# Side-chain edits in a minibinder against a bacterial DNA-binding protein

This site poses a problem of mixed chemistry. Its helical surface runs from a glutamate-rich stretch, through a hydrophobic patch, to a stretch rich in lysine and arginine, and one small binder has to suit all three. The target is a DNA-binding protein from Gammaproteobacteria, and the binder is a three-helix design of 85 residues.

Target sequence: MSALKSLLNIRSLRTLAKELDLEQLKSISEKLNVIITEKEEEIKLEELEKAKQLESLNKYKEMLKQDGLSIDELAALLADKVIKNRKVRKAVTPRPAKYKFTDENGNEKTWTGQGRTPKALQQALDKGKKLEDFAI

Starting design: SAEIRMARLLKRAQELIEELEETLEELKENGASEEILELVEEMLRNMRENRDNGEVSAEEVQIYSDFTMRAIMVVILLKRKKAQQ

The predicted pose of the binder on its target:
């Protein structure tokens, strides 16, 4: 349970707020409004995703009712999606590497700067080296 | 934010990986052809690769979703054929 849920009581909130001036209260209110907006956006996105999933499910239910849909036809449709996926993967050009580092085995590795930091690179950063020291 | 959108895409991709893994086992149990099994295994390898790299596009996730639903339909039809015999 979040410690913030204790703030749902107005009396508790007044007690905690006694140590704050008006500008601090206004700053907290503005920050809460930002968080509220972010949560509203997350809820809206989740609802849109669920609606798309339901629409897709209904589409496939209708396909199953059609006469003539066979396992062979479905196999061809599976193959079509594999082919489409291969094309999409080729069209995504790998980003140029931004960083170059040596892994634990002495092998030279590169990283685009996107995604999770490679383990060996993160270990060097943890020991006090800077990311710019590895920049290409 | 792009980071939030990527996290949601990766979460959806992981859900689809799990569903397709279950479907692959059902395809094997119900006698799906080697051609179908190879297609599902290829798609699973690609899905896992994108998950492990931490990067997947919305177009790729849609392809995964359509593929998984079609694979489920194959299981359904294989079970119907078996039940009719």
């Amino acid at each position: 349970m979040s410690a913030l849920k204790s703030l749902l009581n107005i009396r508790s909130l007044r007690t905690l707020a006694k140590e704050l001036d008006l500008e601090q209260l206004k700053s907290i209110s503005e920050k809460l409004n930002v968080i509220i907006t972010e949560k509203e956006e997350e809820i809206k996105l989740e609802e849109l995703e669920k609606a798309k999933q339901l629409e897709s499910l209904n589409k496939y239910k209708e396909m199953l009712k059609q006469d003539g849909l066979s396992i062979d036809e479905l196999a061809a449709l599976l193959a079509d999606k594999v082919i489409k996926n291969r094309k999409v993967r080729k069209a995504v050009t790998p980003r140029p590497a931004k960083y170059k580092f040596t892994d634990e085995n002495g092998n030279e590795k590169t990283w685009t700067g996107q995604g999770r930091t490679p383990k060996a690179l993160q270990q060097a950063l943890d020991k006090g080296k800077k990311l710019e020291d590895f920049a290409i | 934010s792009a980071e939030i959108r990527m996290a949601r895409l990766l979460k959806r991709a992981q859900e689809l990986i799990e569903e397709l893994e279950e479907t692959l086992e059902e395809l094997k149990e119900n006698g799906a052809s080697e051609e179908i099994l190879e297609l599902v295994e290829e798609m699973l390898r690609n899905m896992r690769e994108n998950r492990d790299n931490g990067e997947v596009s919305a177009e790729e996730v849609q392809i995964y979703s359509d593929f998984t639903m079609r694979a489920i339909m194959v299981v359904i039809l294989l079970k119907r054929k078996k039940a009719q015999q």

All structures and binding effects described here are computed predictions, not laboratory measurements. Each step modifies the incumbent, the best design so far. Edited positions belong to the binder, and the residues they contact belong to the target.

1. A7R replaces a helix 1 alanine that has no stable target contact. Against the incumbent, it likely wins on predicted binding and is carried forward. Arg7 forms a salt bridge with target Glu42, and binder Arg5 gains one with Glu41, suggesting that the added positive charge anchors helix 1 to the acidic stretch.

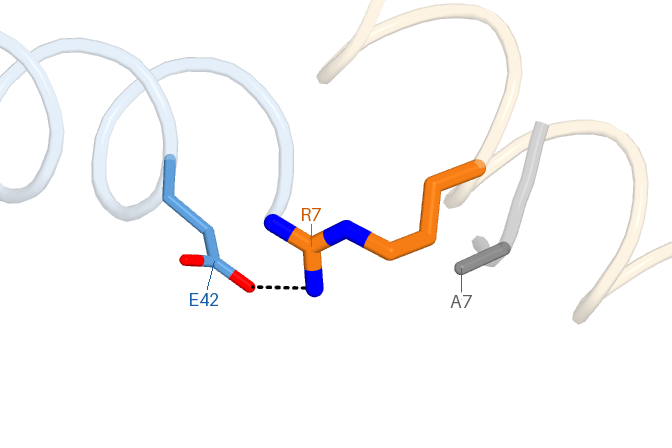
A7R beside target Glu42, with the old side chain gray, the new one orange and the target residue blue. The close-ups each come from a single predicted structure, whose polar contacts are dashed; the text counts only contacts that most of the models share.

2. I4K, M43L and F67W alter one residue in each helix. Ile4 touches target Glu38 and Glu42, Met43 meets Val82 and Asn85, and Phe67 lies against Leu78, Lys81 and Val82. The variant is predicted to be a far weaker binder than the incumbent and is dropped. It cannot be placed reliably on the target, so no contacts explain the loss.

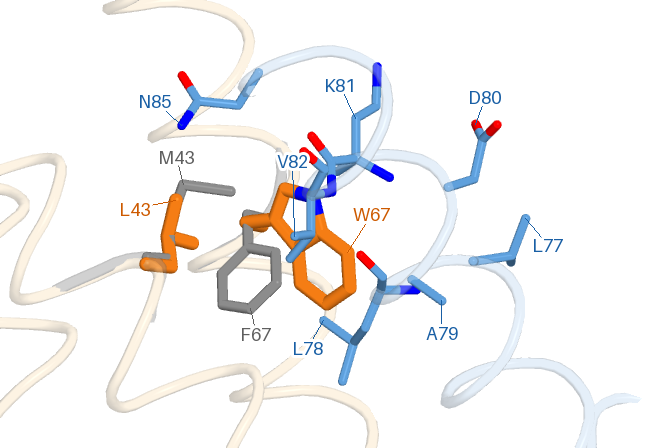
F67W and M43L, laid onto the earlier design's pose, near target Leu78, Lys81, Val82 and Asn85.

3. M69F replaces a helix 3 methionine that rests on target Tyr60. Computed binding moves in neither direction, and the incumbent stays. Phe69 keeps Tyr60 and adds Ser56, apparently too little extra packing to matter alone.

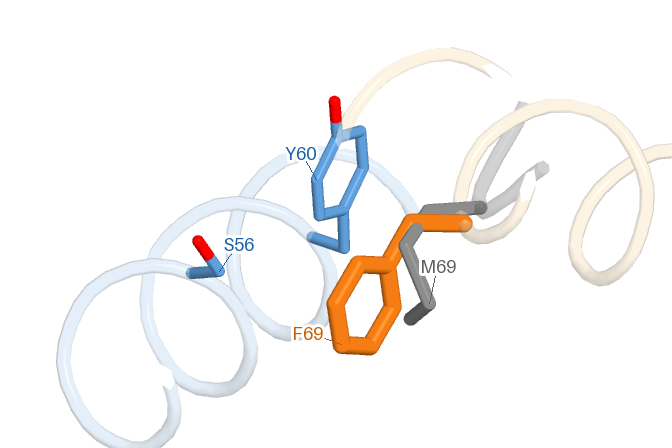
M69F beside target Ser56 and Tyr60.

4. R5N, L39F and I63S come together. Arg5 pairs with target Glu41 and touches Leu45, Leu39 in helix 2 meets Leu78, Ala79 and Val82, and Ile63 in helix 3 lies along Lys81, Lys84 and Asn85. Against the incumbent, the set likely loses heavily on predicted binding and is discarded. No dependable complex emerges. Crowding at 39 and lost packing at 63 are plausible causes, but neither is isolated.

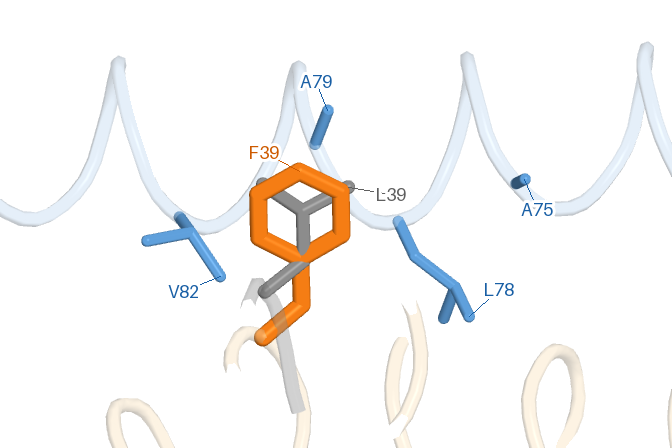
L39F near target Ala75, Leu78, Ala79 and Val82.

5. E55M and E60Q neutralize two glutamates: Glu55, which pairs with target Arg95 from a loop, and Glu60, which touches Val88 from helix 3. The variant is modelled as equivalent to the incumbent and is not kept. Met55 lies against Pro94 and Arg95, perhaps offsetting the lost salt bridge, while Gln60 retains Val88.

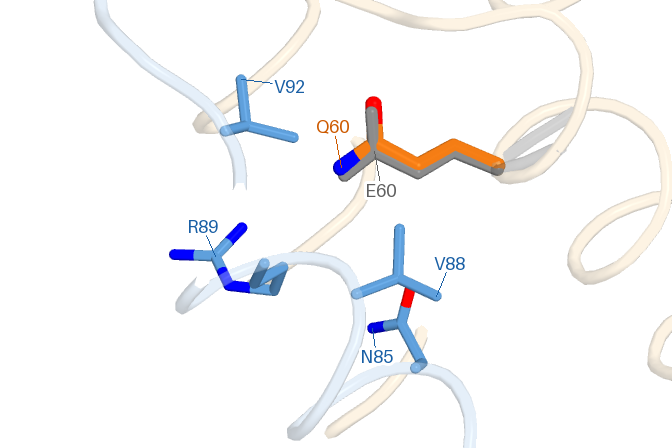
E60Q near target Asn85, Val88 and Arg89.

6. R8V, M69F and R70I span helices 1 and 3. Arg8 lies across target Leu45 and Glu46 and pairs with Glu42 and Glu49, and Met69 touches Tyr60. Arg70 sits among Tyr60, Leu77 and Leu78, hydrogen-bonded to the Leu77 backbone but close to the positive Lys81. Predicted binding moves upward, and all three edits are carried forward. Val8 keeps most of the packing without the salt bridges, Phe69 adds Ser56 and Leu57, and Ile70 adds Leu74. Binder Lys11 also pairs with target Glu46. Replacing a repelled charge in the hydrophobic patch is a plausible reason, although R70I is not tested alone.

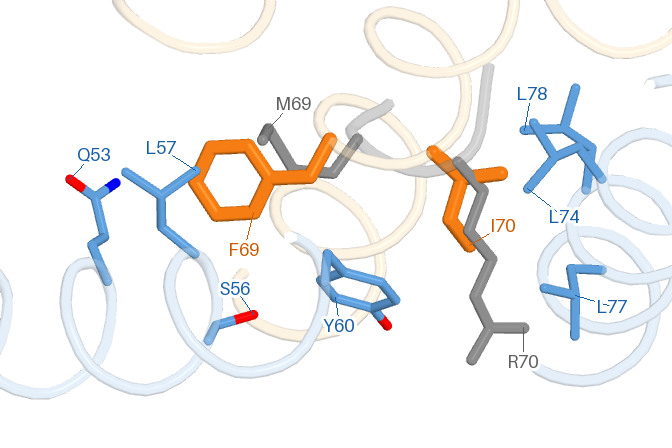
R70I and M69F among target Ser56, Leu57, Tyr60, Leu74, Leu77 and Leu78.

7. R7H, F67L and F69Y change the arginine paired with target Glu42, the ring on Leu78, Lys81 and Val82, and the ring on Ser56, Leu57 and Tyr60. The set likely ties with the incumbent on predicted binding and is not kept. His7 hydrogen-bonds to Glu42, Leu67 gives up only Val82, and Tyr69 keeps the same partners, so each seems an adequate substitute.

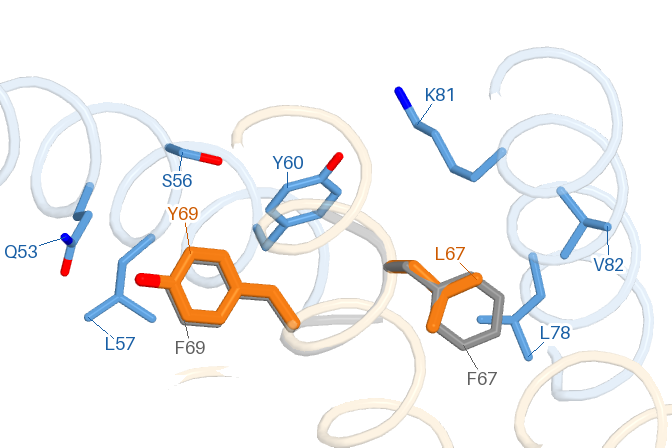
F69Y and F67L near target Ser56, Leu57, Tyr60, Leu78, Lys81 and Val82.

8. R5M and E55T replace Arg5, which now only rests on target Leu45, and Glu55, which now just grazes Arg95. The variant is expected to bind as well as the incumbent, which stays. Met5 keeps Leu45 and Thr55 has no lasting contact, suggesting that neither charge contributes much here.

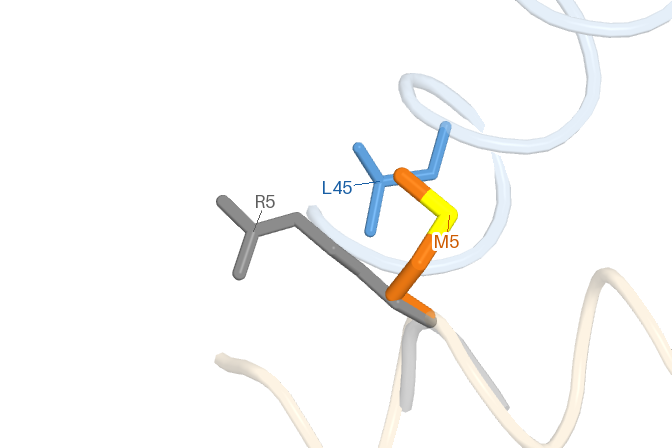
R5M beside target Leu45.

9. I4H, M43Y and F69Y put polar rings at three packing positions. Ile4 touches target Glu38, Glu41 and Glu42, Met43 meets Val82 and Asn85, and Phe69 covers Ser56, Leu57 and Tyr60. Computed binding moves downward, and the edits are dropped. His4 loses Glu41, Tyr69 keeps only Leu57, and binder Glu49 loses its salt bridge to target Arg89. Tyr43 keeps its partners. Since Tyr69 is tolerated in step 7, the other edits or the combination may be shifting the binder.

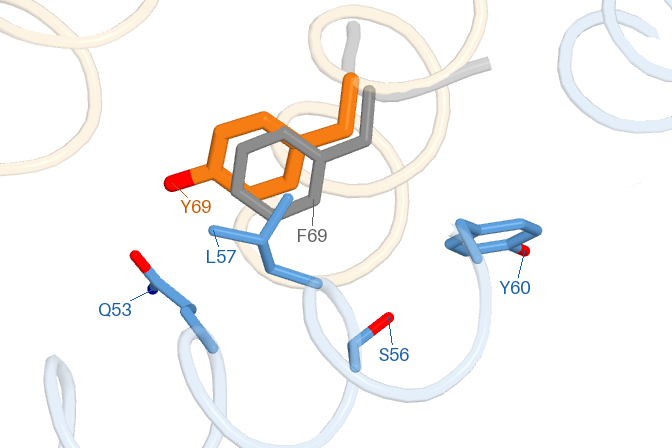
F69Y near target Gln53, Ser56, Leu57 and Tyr60.

10. R5M alone replaces the arginine resting on target Leu45. Against the incumbent, it likely ties on modelled binding and is not kept. Met5 holds the same contact, which suggests that Leu45 uses only the nonpolar part of the side chain.

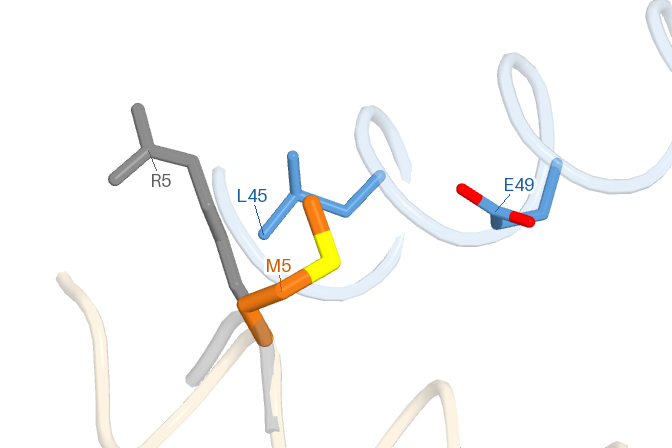
R5M near target Leu45 and Glu49.

11. E59Q and Y64F alter helix 3, where Glu59 touches target Val88 and Tyr64 brushes Asn85. The variant is predicted to be an equivalent binder, so the incumbent stays. Gln59 retains Val88 and Phe64 makes no stable contact, so the removed charge and hydroxyl appear dispensable.

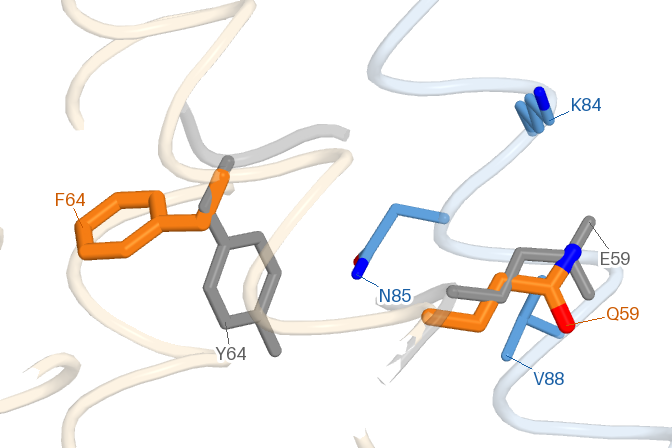
E59Q and Y64F near target Lys84, Asn85 and Val88.

12. E49K, Y64M and I70L change the helix 2 partner of target Arg89, the tyrosine brushing Asn85, and the isoleucine in the hydrophobic patch. Predicted binding stays level, and none is kept. Lys49 and Met64 do not engage the target, while Leu70 loses Leu74 but keeps its other neighbours. The Arg89 salt bridge may be worth little, as is common for exposed ion pairs.

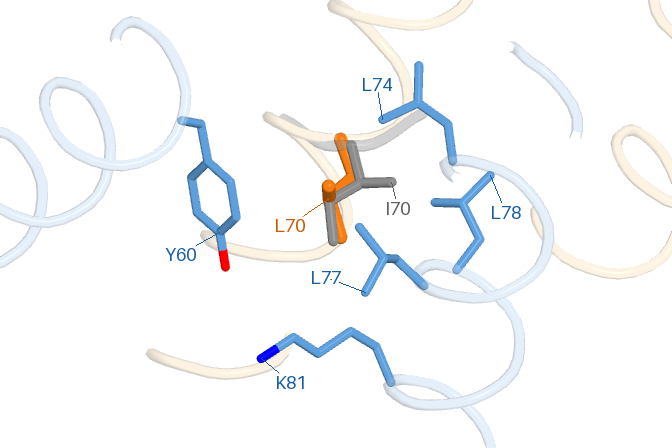
I70L among target Tyr60, Leu74, Leu77, Leu78 and Lys81.

13. E60R reverses the charge of a residue touching target Val88. It likely ties with the incumbent on computed binding and is set aside. Arg60 touches Val88 as glutamate and glutamine do, so this contact seems indifferent to charge.

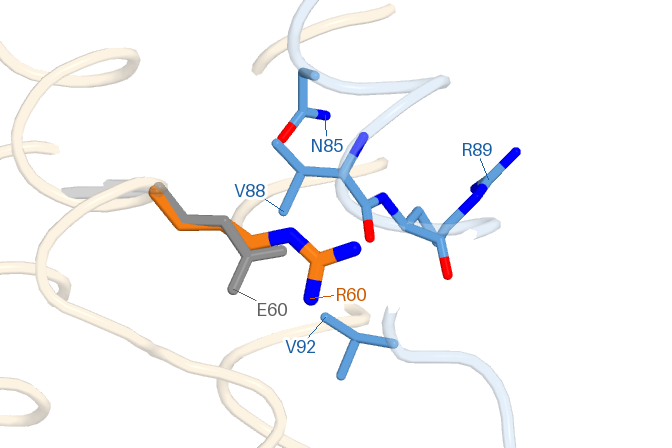
E60R near target Asn85, Val88 and Arg89.

14. S1H, R51Y and D66L come together. Ser1 makes a backbone hydrogen bond with target Glu41, and Arg51 grazes Arg116. Asp66, in helix 3, hydrogen-bonds to Ser56, touches Tyr60 and pairs with Lys81. The variant is modelled as a weaker binder than the incumbent and is dropped. His1 still bonds to Glu41, and Tyr51 has no stable contact. Leu66 adds Leu57 but forfeits the hydrogen bond and salt bridge, and binder Arg7 loses its bridge to target Glu42. These polar losses may outweigh the extra packing.

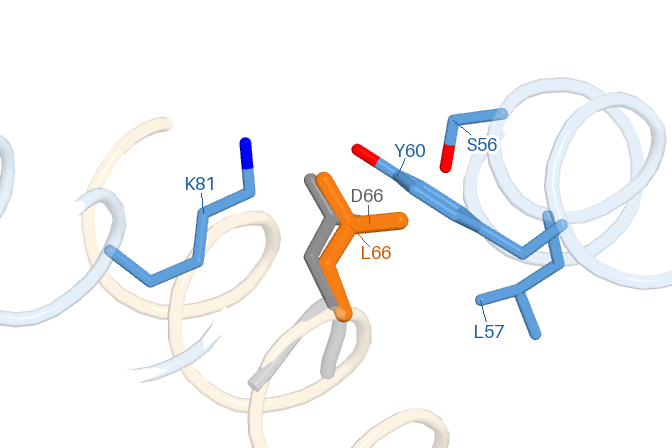
D66L among target Ser56, Leu57, Tyr60 and Lys81.

15. R5E, F67W and L77F replace Arg5 on target Leu45, Phe67 on Leu78, Lys81 and Val82, and binder Leu77, late in helix 3, on Ser70, Ile71 and Leu74. Predicted binding moves downward, and the incumbent stays. Glu5 scarcely reaches Leu45, Trp67 adds a hydrogen bond to the Leu78 backbone, and Phe77 trades Ser70 and Ile71 for Leu64. Binder Ile63, Asp66 and Ile70 all lose some packing. The larger rings may displace helix 3, though placing Glu5 near the acidic stretch could also hurt.

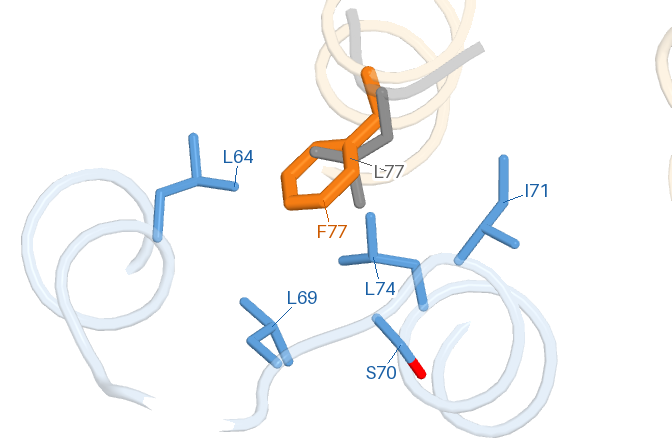
L77F near target Leu64, Ser70, Ile71 and Leu74.

16. N46G, R51K and L77M change Asn46 on target Arg89, Arg51 at the edge of Arg116, and the leucine on Ser70, Ile71 and Leu74. The set likely ties with the incumbent on predicted binding and is not kept. Gly46 hardly reaches Arg89, and Lys51 has no lasting contact. Met77 preserves the leucine's partners, probably because its flexible chain fits the same space.

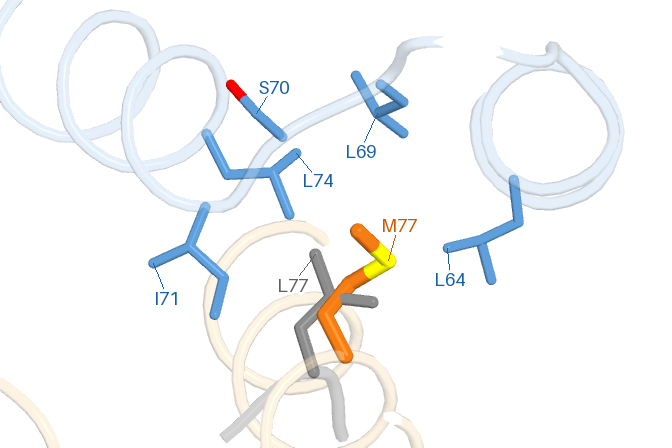
L77M near target Leu64, Ser70, Ile71 and Leu74.

17. S1N, R12V and R51K replace Ser1, bonded to target Glu41, Arg12 in helix 1, hydrogen-bonded to Gln53, and Arg51, which grazes Arg116. The variant is computed to be an equivalent binder, and the incumbent stays. Asn1 keeps the backbone bond, and Lys51 again lacks a stable partner. Val12 exchanges Gln53 for packing on target Glu49, which may compensate.

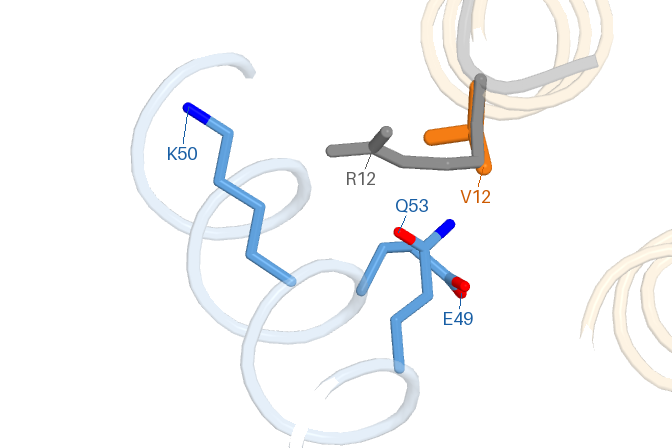
R12V near target Glu49, Lys50 and Gln53.

18. L16F and F67V enlarge a helix 1 leucine with no stable target contact and shrink the residue on target Leu78, Lys81 and Val82. Predicted binding moves upward, and both edits are carried forward. Phe16 reaches Gln53, while Val67 touches only Leu78. Binder Leu9, Arg12 and Ser65 gain packing on target Glu49, Lys50 and Gln53, respectively. The new ring, a closer fit allowed by valine, or both may be responsible.

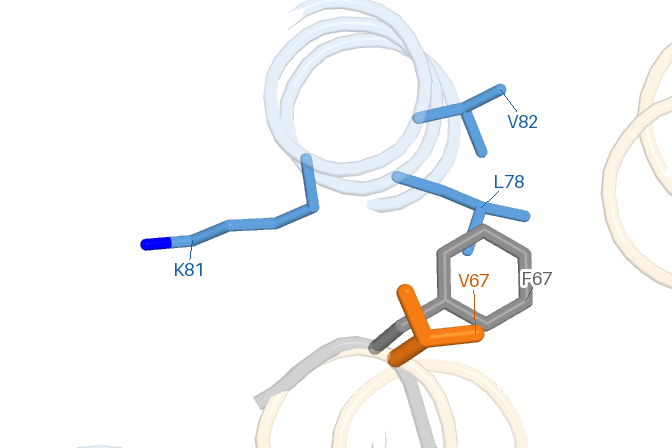
F67V near target Leu78, Lys81 and Val82.

The best design is that of step 18. It carries A7R, R8V, L16F, F67V, M69F and R70I and is predicted to bind far better than the starting design.

Final design: SAEIRMRVLLKRAQEFIEELEETLEELKENGASEEILELVEEMLRNMRENRDNGEVSAEEVQIYSDVTFIAIMVVILLKRKKAQQ

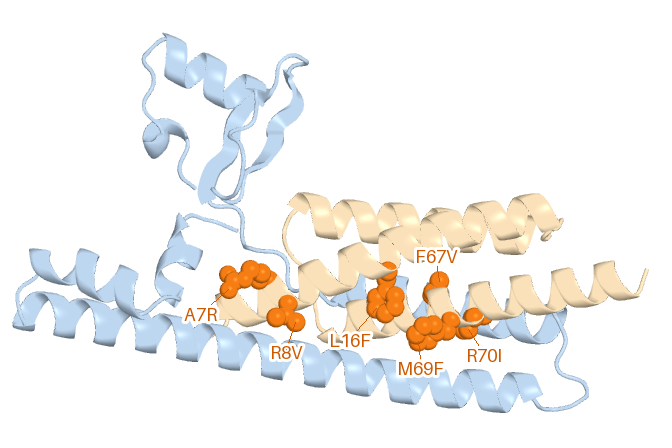
The final complex, with the target pale blue, the binder pale orange and the side chains that differ from the start as orange spheres.

Along the target's acidic stretch, the predictions favor a helix 1 that mixes positive charge with nonpolar packing. Binder Arg7 and Lys11 pair with target Glu42 and Glu46, binder Ile4 and Val8 pack alongside, and Phe16 reaches target Gln53. Only the gain from Arg7 is isolated by a single edit.

On the hydrophobic patch around target Tyr60, Leu74 and Leu78, they favor aliphatic side chains at binder positions 67, 70 and 77, with Phe69 beside them and Asp66 retained for target Ser56 and Lys81. Binder Leu39, Met43 and Ile63 continue the packing into the basic stretch, while the peripheral charges at binder positions 49, 55, 59 and 60 appear replaceable.

The predictions argue against tryptophan at binder position 67, aromatic rings at 39, 43 or 77, polar replacements for Ile4 or Ile63, glutamate at 5, and leucine in place of Asp66. Each of these cautions rests on combined edits, so none establishes the cost of one residue alone.